Student: The target is a Sphingomonadaceae protein containing an RNA polymerase sigma factor 70 region 4 type 2 domain: MTGIDEDPDRIRAAVAALPEPMRSVFRLHSADGLDYPTIGNRLGISVCEVERQLAAAIVEIGRTLSNAPDG

The starting binder is a nanobody: EVQVVESGGGLVQPGGSLRLSCAASGFPPHTHILAMGWYRQAPGNQHERVAIIYHGGDTKYPDSVKGRFTISRDNAKNTGYLQMNSLKSEDTAVYYCATFTIGPGFTTSSYWGQGTQVTVSS

Computed backbone of the complex, before any changes:
Amino acid sequence: MTGIDEDPDRIRAAVAALPEPMRSVFRLHSADGLDYPTIGNRLGISVCEVERQLAAAIVEIGRTLSNAPDG
Amino acid sequence: EVQVVESGGGLVQPGGSLRLSCAASGFPPHTHILAMGWYRQAPGNQHERVAIIYHGGDTKYPDSVKGRFTISRDNAKNTGYLQMNSLKSEDTAVYYCATFTIGPGFTTSSYWGQGTQVTVSS
């Protein structure tokens, strides 16, 4: 039993369920590896807001995963 | 280098308590811990998840430990804890901490400790 995080379909669905701008911040940071100032420039938001949105994204991903059956 | 290190195992009498700790470190940048779990395996048995905590605080337990075991996590230190109360001989096992992460390219990984022995016997 390897745990829920090794099912990429569940992770992909959880990311897809994020509202914007949370989803874009998460993708740019986690998938593309961009730093906060670069994300902020691309999305037109402050570094402080990038940080806030990233933290919220991770909380929402966790909640989606915890609600999945046999999670 | 990612390291997961369990501690706090030992010998305890039935009805007793133990608190296990899990220290995780060395995660690369852009890596996020989505969940931390505790698993156990006794000789002759298959392994079993006994607790999981998701980022944000949601927890799950199987019926065999519900009400007796409590998982918690200090996100600032990447440290997790399993409080085990009202221990029974059936809880005797090696206990493993596992962390589940997402990183670049939505790559998921799991990192496991080497285990800590818990023995419940008079």
């Amino acid at each position: 039993m390897t745990g829920i995080d090794e099912d990429p379909d569940r992770i992909r669905a959880a990311v897809a369920a994020l509202p914007e701008p949370m989803r874009s911040v998460f993708r740019l940071h986690s998938a593309d590896g961009l730093d906060y100032p670069t994300i902020g420039n691309r999305l037109g938001i402050s570094v402080c807001e990038v940080e806030r949105q990233l933290a919220a994204a991770i909380v929402e991903i966790g909640r989606t995963l915890s609600n999945a059956p046999d999670g | 280098e990612v390291q997961v290190v369990e501690s706090g195992g030992g010998l305890v009498q039935p009805g007793g308590s133990l608190r296990l700790s899990c220290a995780a470190s060395g995660f690369p940048p852009h890596t996020h811990i989505l969940a931390m779990g505790w698993y156990r395996q006794a000789p002759g048995n298959q392994h079993e998840r006994v607790a999981i905590i998701y980022h944000g605080g949601d927890t799950k337990y199987p019926d065999s430990v519900k009400g007796r075991f409590t998982i918690s996590r200090d996100n600032a230190k990447n440290t997790g804890y399993l409080q085990m109360n009202s221990l029974k001989s059936e809880d005797t096992a090696v206990y493993y901490c596992a962390t589940f992460t997402i990183g670049p390219g939505f790559t998921t990984s799991s990192y496991w400790g080497q285990g800590t022995q818990v023995t419940v016997s008079s």

Where do they meet?

Tutor: Mostly on the target's helices. The nanobody's CDR1 loop lies against target His29 and Ile58, CDR2 reaches Leu65 and Ser66, and CDR3 covers Ile11, Val15 and Phe26, near the target's N-terminal loop. Numbering runs sequentially along each chain, with no antibody scheme. All structures and changes in binding here are computed, not measured. Each trial edits the best design so far, called the reference.

Student: What does A35N do in CDR1?

Tutor: Ala35 only grazes target Asp5. The edit comes out about level in the prediction and is not kept. Asparagine merely brushes target Ile4 and Glu6, so it probably adds little.

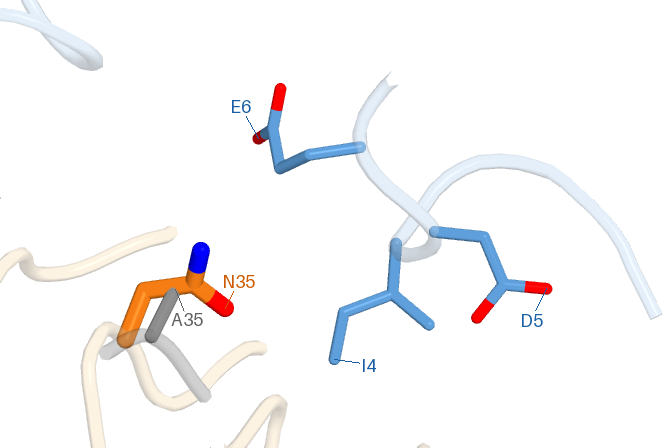
A35N, with the old side chain gray, the new one orange, and target Ile4, Asp5 and Glu6 blue. Throughout, dashed lines are the polar contacts of just the one model drawn; the text follows the consensus of the predictions, so the two can differ.

Student: And H30N with H32F?

Tutor: Binder His30 hydrogen-bonds to target His29 and Gly33. Binder His32 bonds to target His29 and Ser30 and rests on Leu54 and Ile58. The prediction is essentially a tie, so the reference stays. Asn30 keeps a bond to target His29, while Phe32 lies against His29 and Ile58. Ring packing may offset the lost bonds.

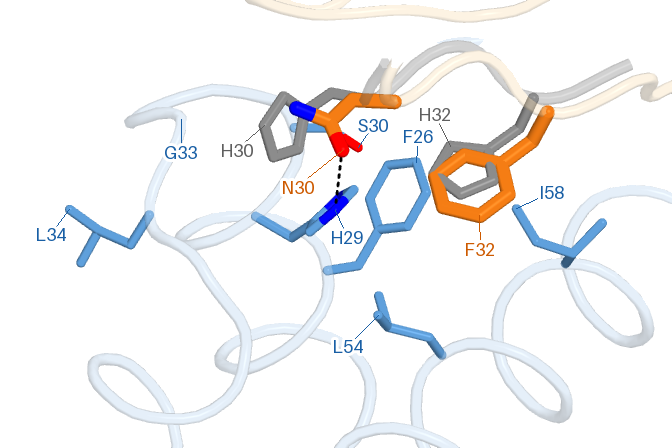
H30N and H32F near target His29, Ser30, Gly33 and Ile58.

Student: How about H55V with F106Y?

Tutor: His55 in CDR2 touches target Ile58 and Val59, and Phe106 in CDR3 covers target Val15, Phe26, Arg27 and Ala31. This pair comes out ahead in the prediction and becomes the reference. Val55 meets target Ile58, and Tyr106 meets target Val15, Phe26 and Ser30. Valine plausibly suits its nonpolar neighbor while tyrosine preserves an aromatic face, but neither can be credited separately.

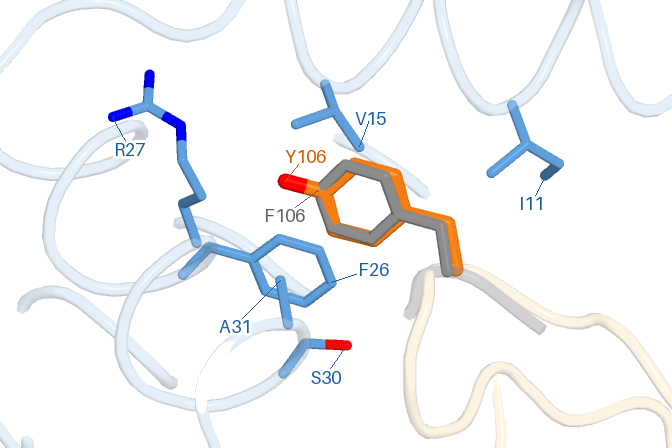
F106Y beside target Val15, Phe26, Arg27 and Ser30.

Student: What happens with L34R and G56I?

Tutor: Binder Leu34 rests on target Ile61, and Gly56 in CDR2 skims target Val59. The variant falls far behind in the prediction and is dropped. It has no reliable modelled placement, so its contacts are unknown. A charge on a nonpolar surface could be responsible, as could bulk replacing glycine.

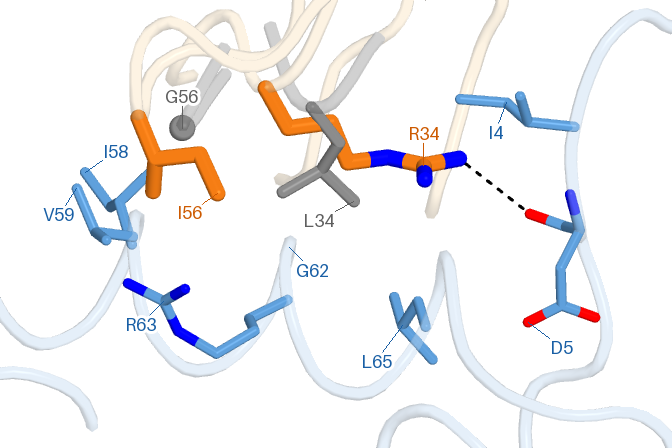
L34R and G56I with target Ile58, Val59, Gly62 and Leu65.

Student: And Y106N with S110W, both in CDR3?

Tutor: Tyr106 contacts target Val15, Phe26 and Ser30, while Ser110 has no steady partner. Predicted binding hardly changes, and neither edit is kept. Asn106 hydrogen-bonds to target Ser30, and Trp110 reaches target Thr2 and Ile4 and bonds to Glu6. These gains may compensate for the missing ring.

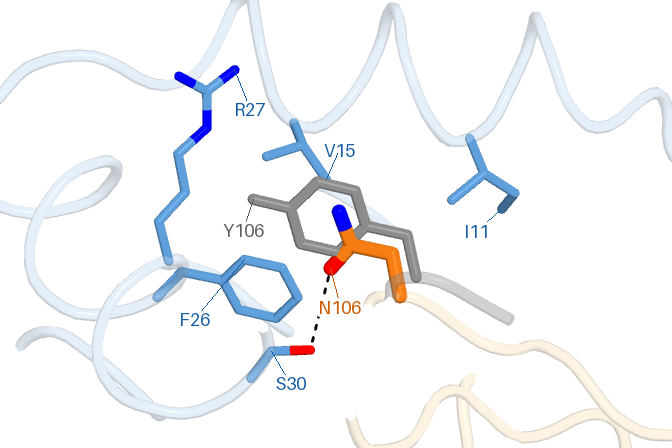
Y106N beside target Val15, Phe26 and Ser30.

Student: What about V55L alone?

Tutor: Val55 sits against target Ile58. Leucine comes out far behind in the prediction, so valine stays. Leu55 still touches that isoleucine, and binder Tyr54 gains contact with target Gly62. The contacts don't explain so large a loss.

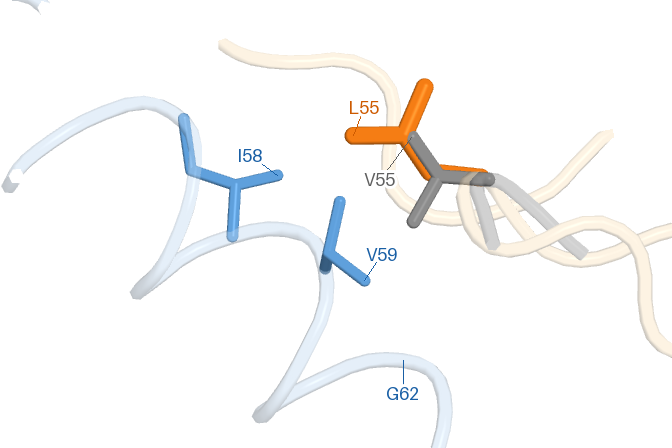
V55L near target Ile58, Val59 and Gly62.

Student: How does T108N fare?

Tutor: Thr108 in CDR3 leans on target Glu6 and Ile11. The prediction puts this edit behind the reference. Asn108 still touches target Ile11 and bonds to the Glu6 backbone, and binder Tyr39, Arg49 and Ile52 engage target Asp5. However, CDR1 loses a bond to target His29 and its contact with Gly33, which may outweigh those gains.

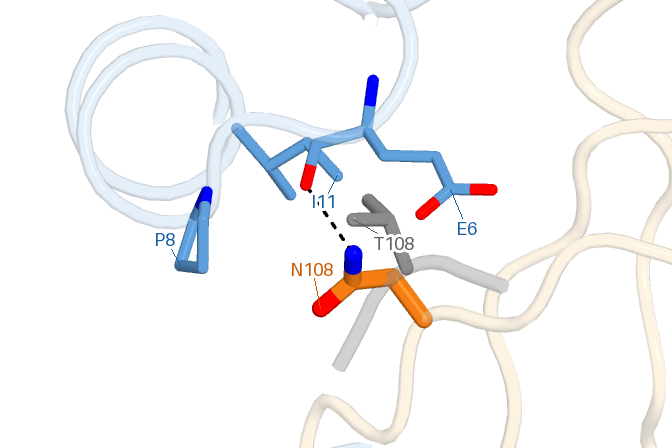
T108N with target Glu6, Pro8 and Ile11.

Student: What if H32F is paired with L34F?

Tutor: Binder His32 bonds to target His29 and touches Ile58, while binder Leu34 touches target Ile61. Together the edits come out behind in the prediction and are set aside. Phe32 contacts target His29, Leu54 and Ile58 without the hydrogen bond, and Phe34 shifts to target Ile11 and Leu65. The added nonpolar contact apparently fails to replace what is lost.

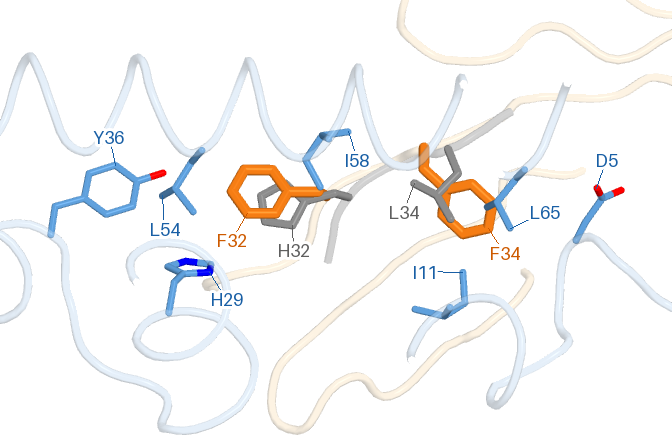
H32F and L34F among target Ile11, His29, Ile58 and Leu65.

Student: And G56F with Y106N?

Tutor: Gly56 lightly brushes target Val59, and Tyr106 lies on target Val15, Phe26 and Ser30. This trial lands far behind in the prediction, with no dependable model of the complex. Y106N is tolerated alongside S110W, so suspicion falls on replacing Gly56, which may need to stay small or flexible. No trial isolates that edit, though.

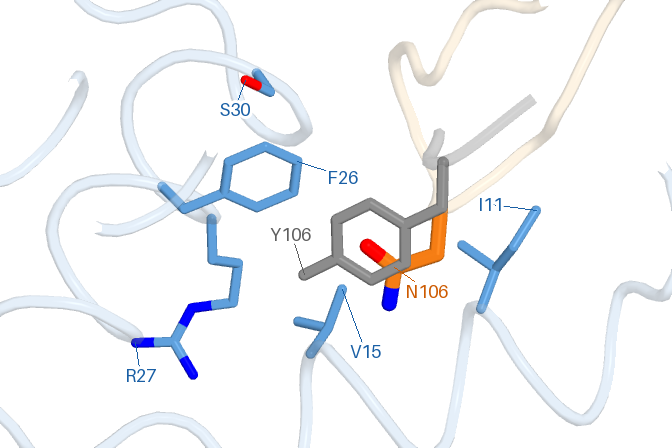
Y106N with target Val15, Phe26, Arg27 and Ser30.

Student: What do T108H and S110N do?

Tutor: Thr108 touches target Glu6 and Ile11, and Ser110 makes no lasting contact. The pair ends up behind in the prediction, leaving the reference unchanged. His108 meets target Pro8 and Ile11, Asn110 finds no partner, and binder Tyr106 loses contact with target Ser30. The larger histidine may nudge CDR3 out of place.

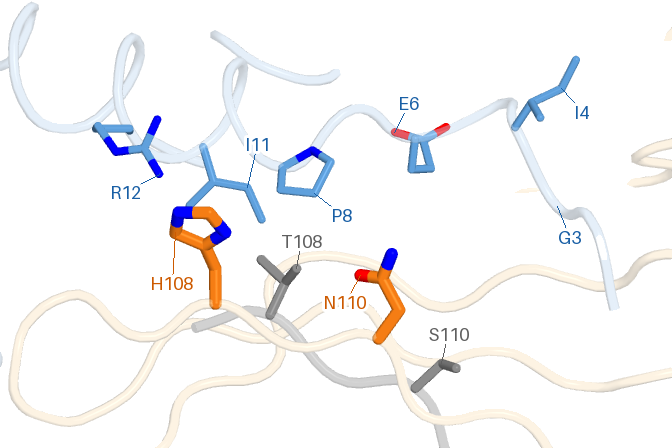
T108H and S110N near target Ile4, Glu6, Pro8 and Ile11.

Student: How about F100L?

Tutor: Phe100 in CDR3 only skims target Gly3 and Asp5. Leucine comes out ahead in the prediction and is carried forward. It settles against target Ile4 and Glu6, suggesting that a smaller, more flexible nonpolar side chain fits the N-terminal loop better than a rigid ring.

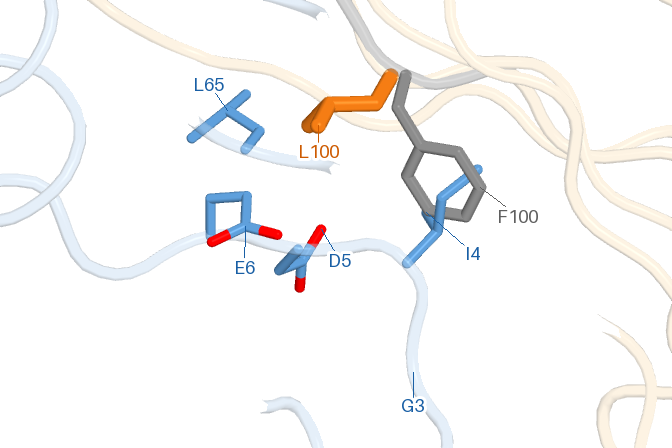
F100L beside target Gly3, Ile4, Asp5 and Glu6.

Student: And T108V?

Tutor: In this reference, Thr108 touches target Ile11. The edit falls behind in the prediction, so threonine remains. Valine keeps that contact, though binder His32 no longer rests against target His29. Since valine swaps a hydroxyl for a methyl, and polar asparagine also loses ground, threonine's shape and polarity may both matter.

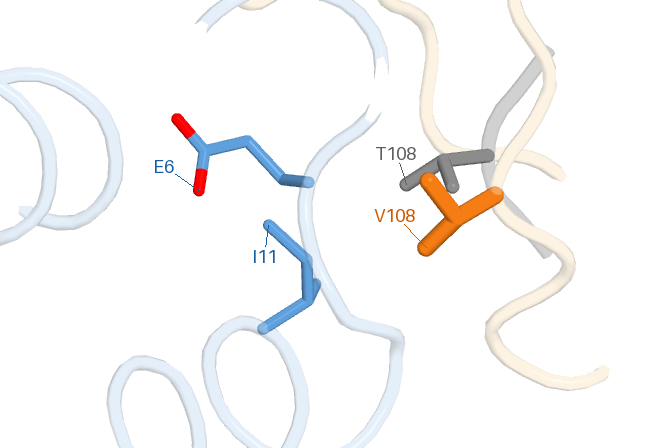
T108V with target Glu6 and Ile11.

Student: What comes of I102D with S110G?

Tutor: Ile102 in CDR3 lies on target Phe26, and Ser110 now hydrogen-bonds to target Asp5. The prediction places the pair far behind. Asp102 stays beside target Phe26 and bonds to Ser30, Gly110 has no steady contact, and binder His32 lets go of target His29. Burying a carboxylate against a nonpolar ring is probably costly, though the lost bonds could also contribute.

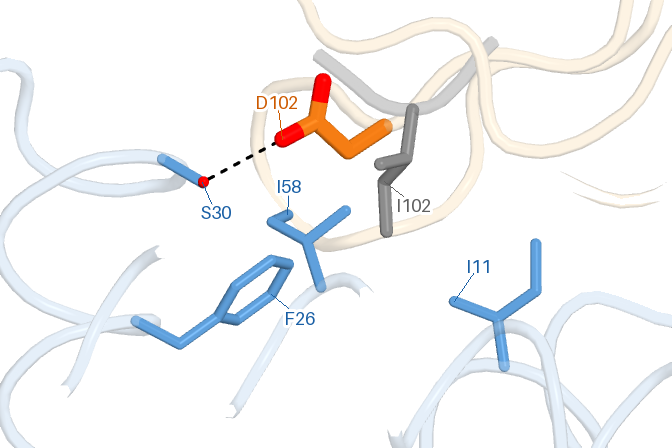
I102D near target Ile11, Phe26 and Ser30.

Student: And G37V with Y106R?

Tutor: Binder Gly37 grazes target Ile4, while Tyr106 spans target Val15, Phe26, Arg27, Ser30 and Ala31. This variant comes out far behind in the prediction and is discarded. Val37 touches target Ile4, but binder Leu100 loses that contact. Arg106 retains target Val15 and Phe26 while bringing its positive charge near Arg27. Both crowding and repulsion are plausible.

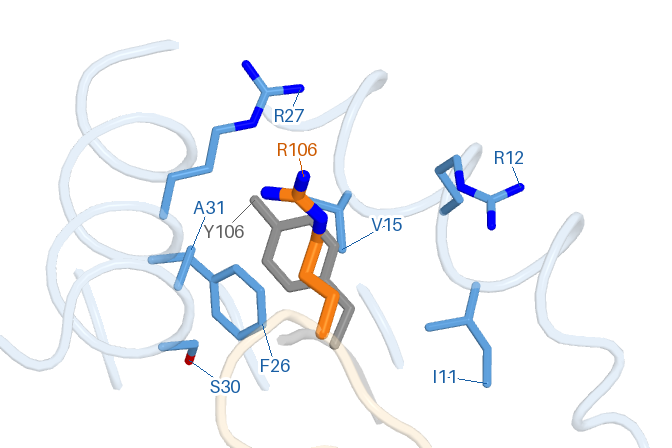
Y106R beside target Val15, Phe26 and Arg27.

Student: What about A98S with Y106K?

Tutor: Ala98 in CDR3 rests on target Ile4, and Tyr106 covers the patch around target Phe26. These edits come out behind in the prediction, and the reference holds. Ser98 bonds to the backbone of target Ile4. Lys106 gives up the ring's packing and sits near target Arg27, again suggesting that positive charge is unwelcome there.

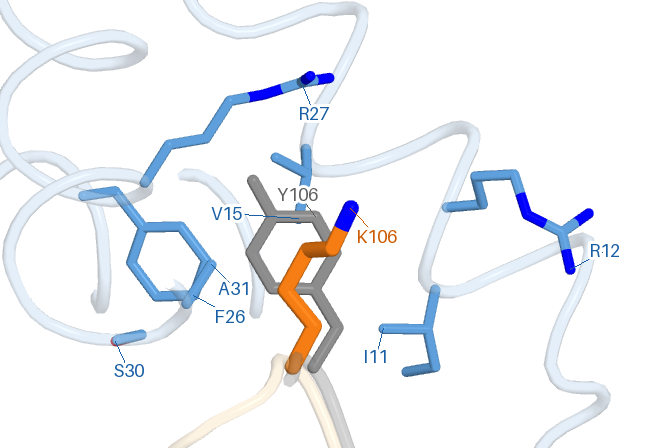
Y106K beside target Val15, Phe26 and Arg27.

Student: How do H30N and H32Y fare?

Tutor: Both binder histidines hydrogen-bond to target His29, with His30 also touching target Gly33 and His32 touching target Ile58. The pair moves ahead in the prediction and becomes the reference. Asn30 rests on target His29, while Tyr32 bonds to it and keeps the Ile58 contact. Binder Tyr106 also gains a backbone bond to target Ser30. Tyrosine offers a ring plus a hydroxyl, which may explain why the phenylalanine pairing only ties, although that trial uses a different reference.

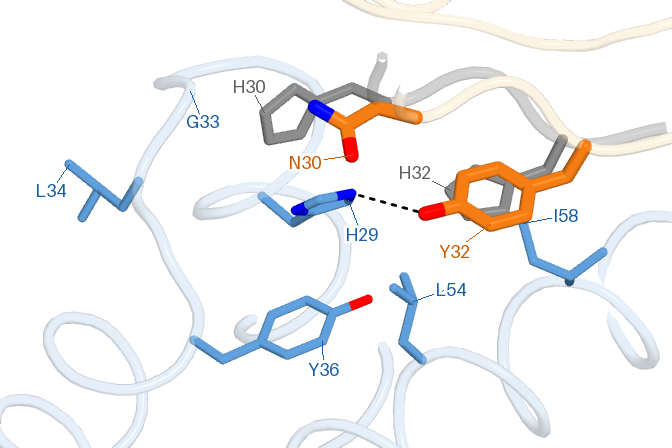
H30N and H32Y near target His29, Gly33, Leu54 and Ile58.

Student: And Y32L with G105F?

Tutor: Tyr32 engages target His29 and Ile58, and Gly105 in CDR3 bonds through its backbone to target Ser30. In the prediction, the pair drops far behind. Leu32 touches target Phe26, His29, Leu54 and Ile58, but its side chain cannot hydrogen-bond. Phe105 reaches target Asp32 and Gly33, while CDR3 loses some bonding to target Ser30 and its contact with Val15. Glycine may be what lets this loop lie close.

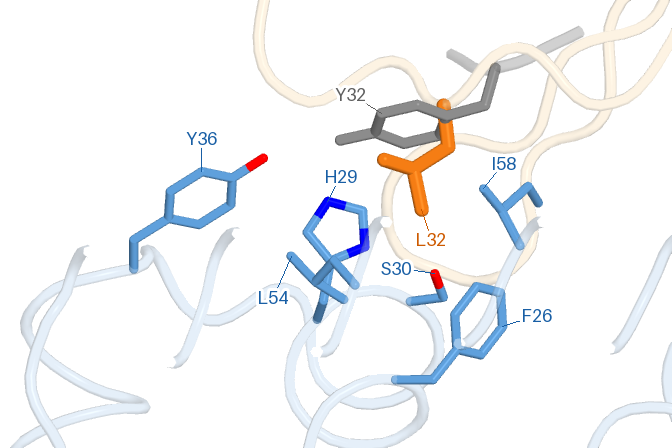
Y32L among target Phe26, His29, Leu54 and Ile58.

Student: What about Y54A with D58Q in CDR2?

Tutor: Tyr54 lies across target Leu65 and Ser66, and Asp58 hydrogen-bonds to that serine. They come out far behind in the prediction once replaced. Ala54 scarcely reaches the helix, Gln58 touches target Arg63 instead, and binder Arg49 loses its salt bridge to target Asp70. Losing packing and polar bonds together probably loosens this edge of the interface.

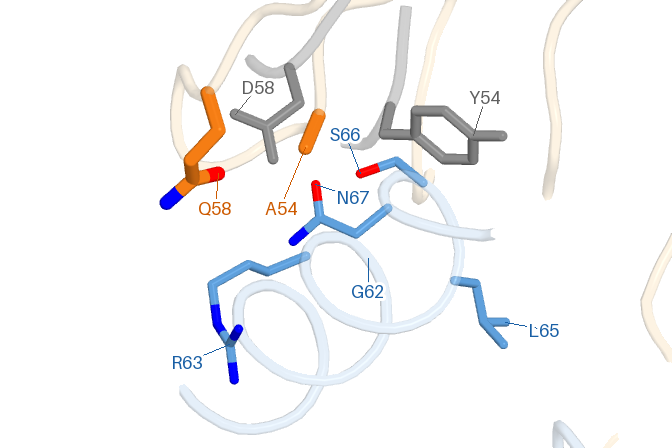
Y54A and D58Q with target Arg63, Leu65 and Ser66.

Student: Which design is best overall?

Tutor: The one carrying H30N, H32Y, H55V, F100L and F106Y. It comes out far ahead of the start in the prediction, with a confidently modelled interface. Its sequence is: EVQVVESGGGLVQPGGSLRLSCAASGFPPNTYILAMGWYRQAPGNQHERVAIIYVGGDTKYPDSVKGRFTISRDNAKNTGYLQMNSLKSEDTAVYYCATLTIGPGYTTSSYWGQGTQVTVSS

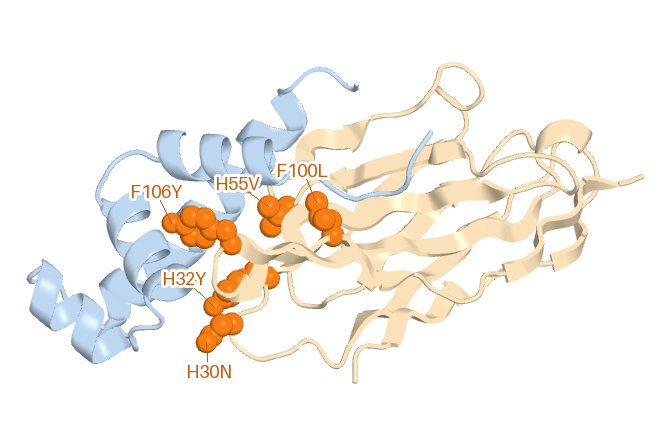
The final complex, with the target pale blue, the binder pale orange and side chains that differ from the start as orange spheres.

Student: So what does this target want from a binder?

Tutor: The predictions favor nonpolar packing bordered by hydrogen bonds. In CDR3, that means Ile102 and an aromatic residue at 106 over target Phe26, Gly105 bonding to target Ser30, Thr108 beside target Ile11, and Leu100 against target Ile4. In CDR1, they favor a hydrogen-bonding ring at 32, alongside Asn30, facing target His29, and Leu34 on target Ile61. In CDR2, they favor Val55 on target Ile58, with Tyr54 and Asp58 holding target Ser66.

Single edits argue against leucine at binder position 55 and asparagine or valine at 108. Paired edits warn, less certainly, against positive charge at 106, negative charge at 102, arginine or phenylalanine at 34, and bulk in place of the binder's glycines at 37, 56 and 105.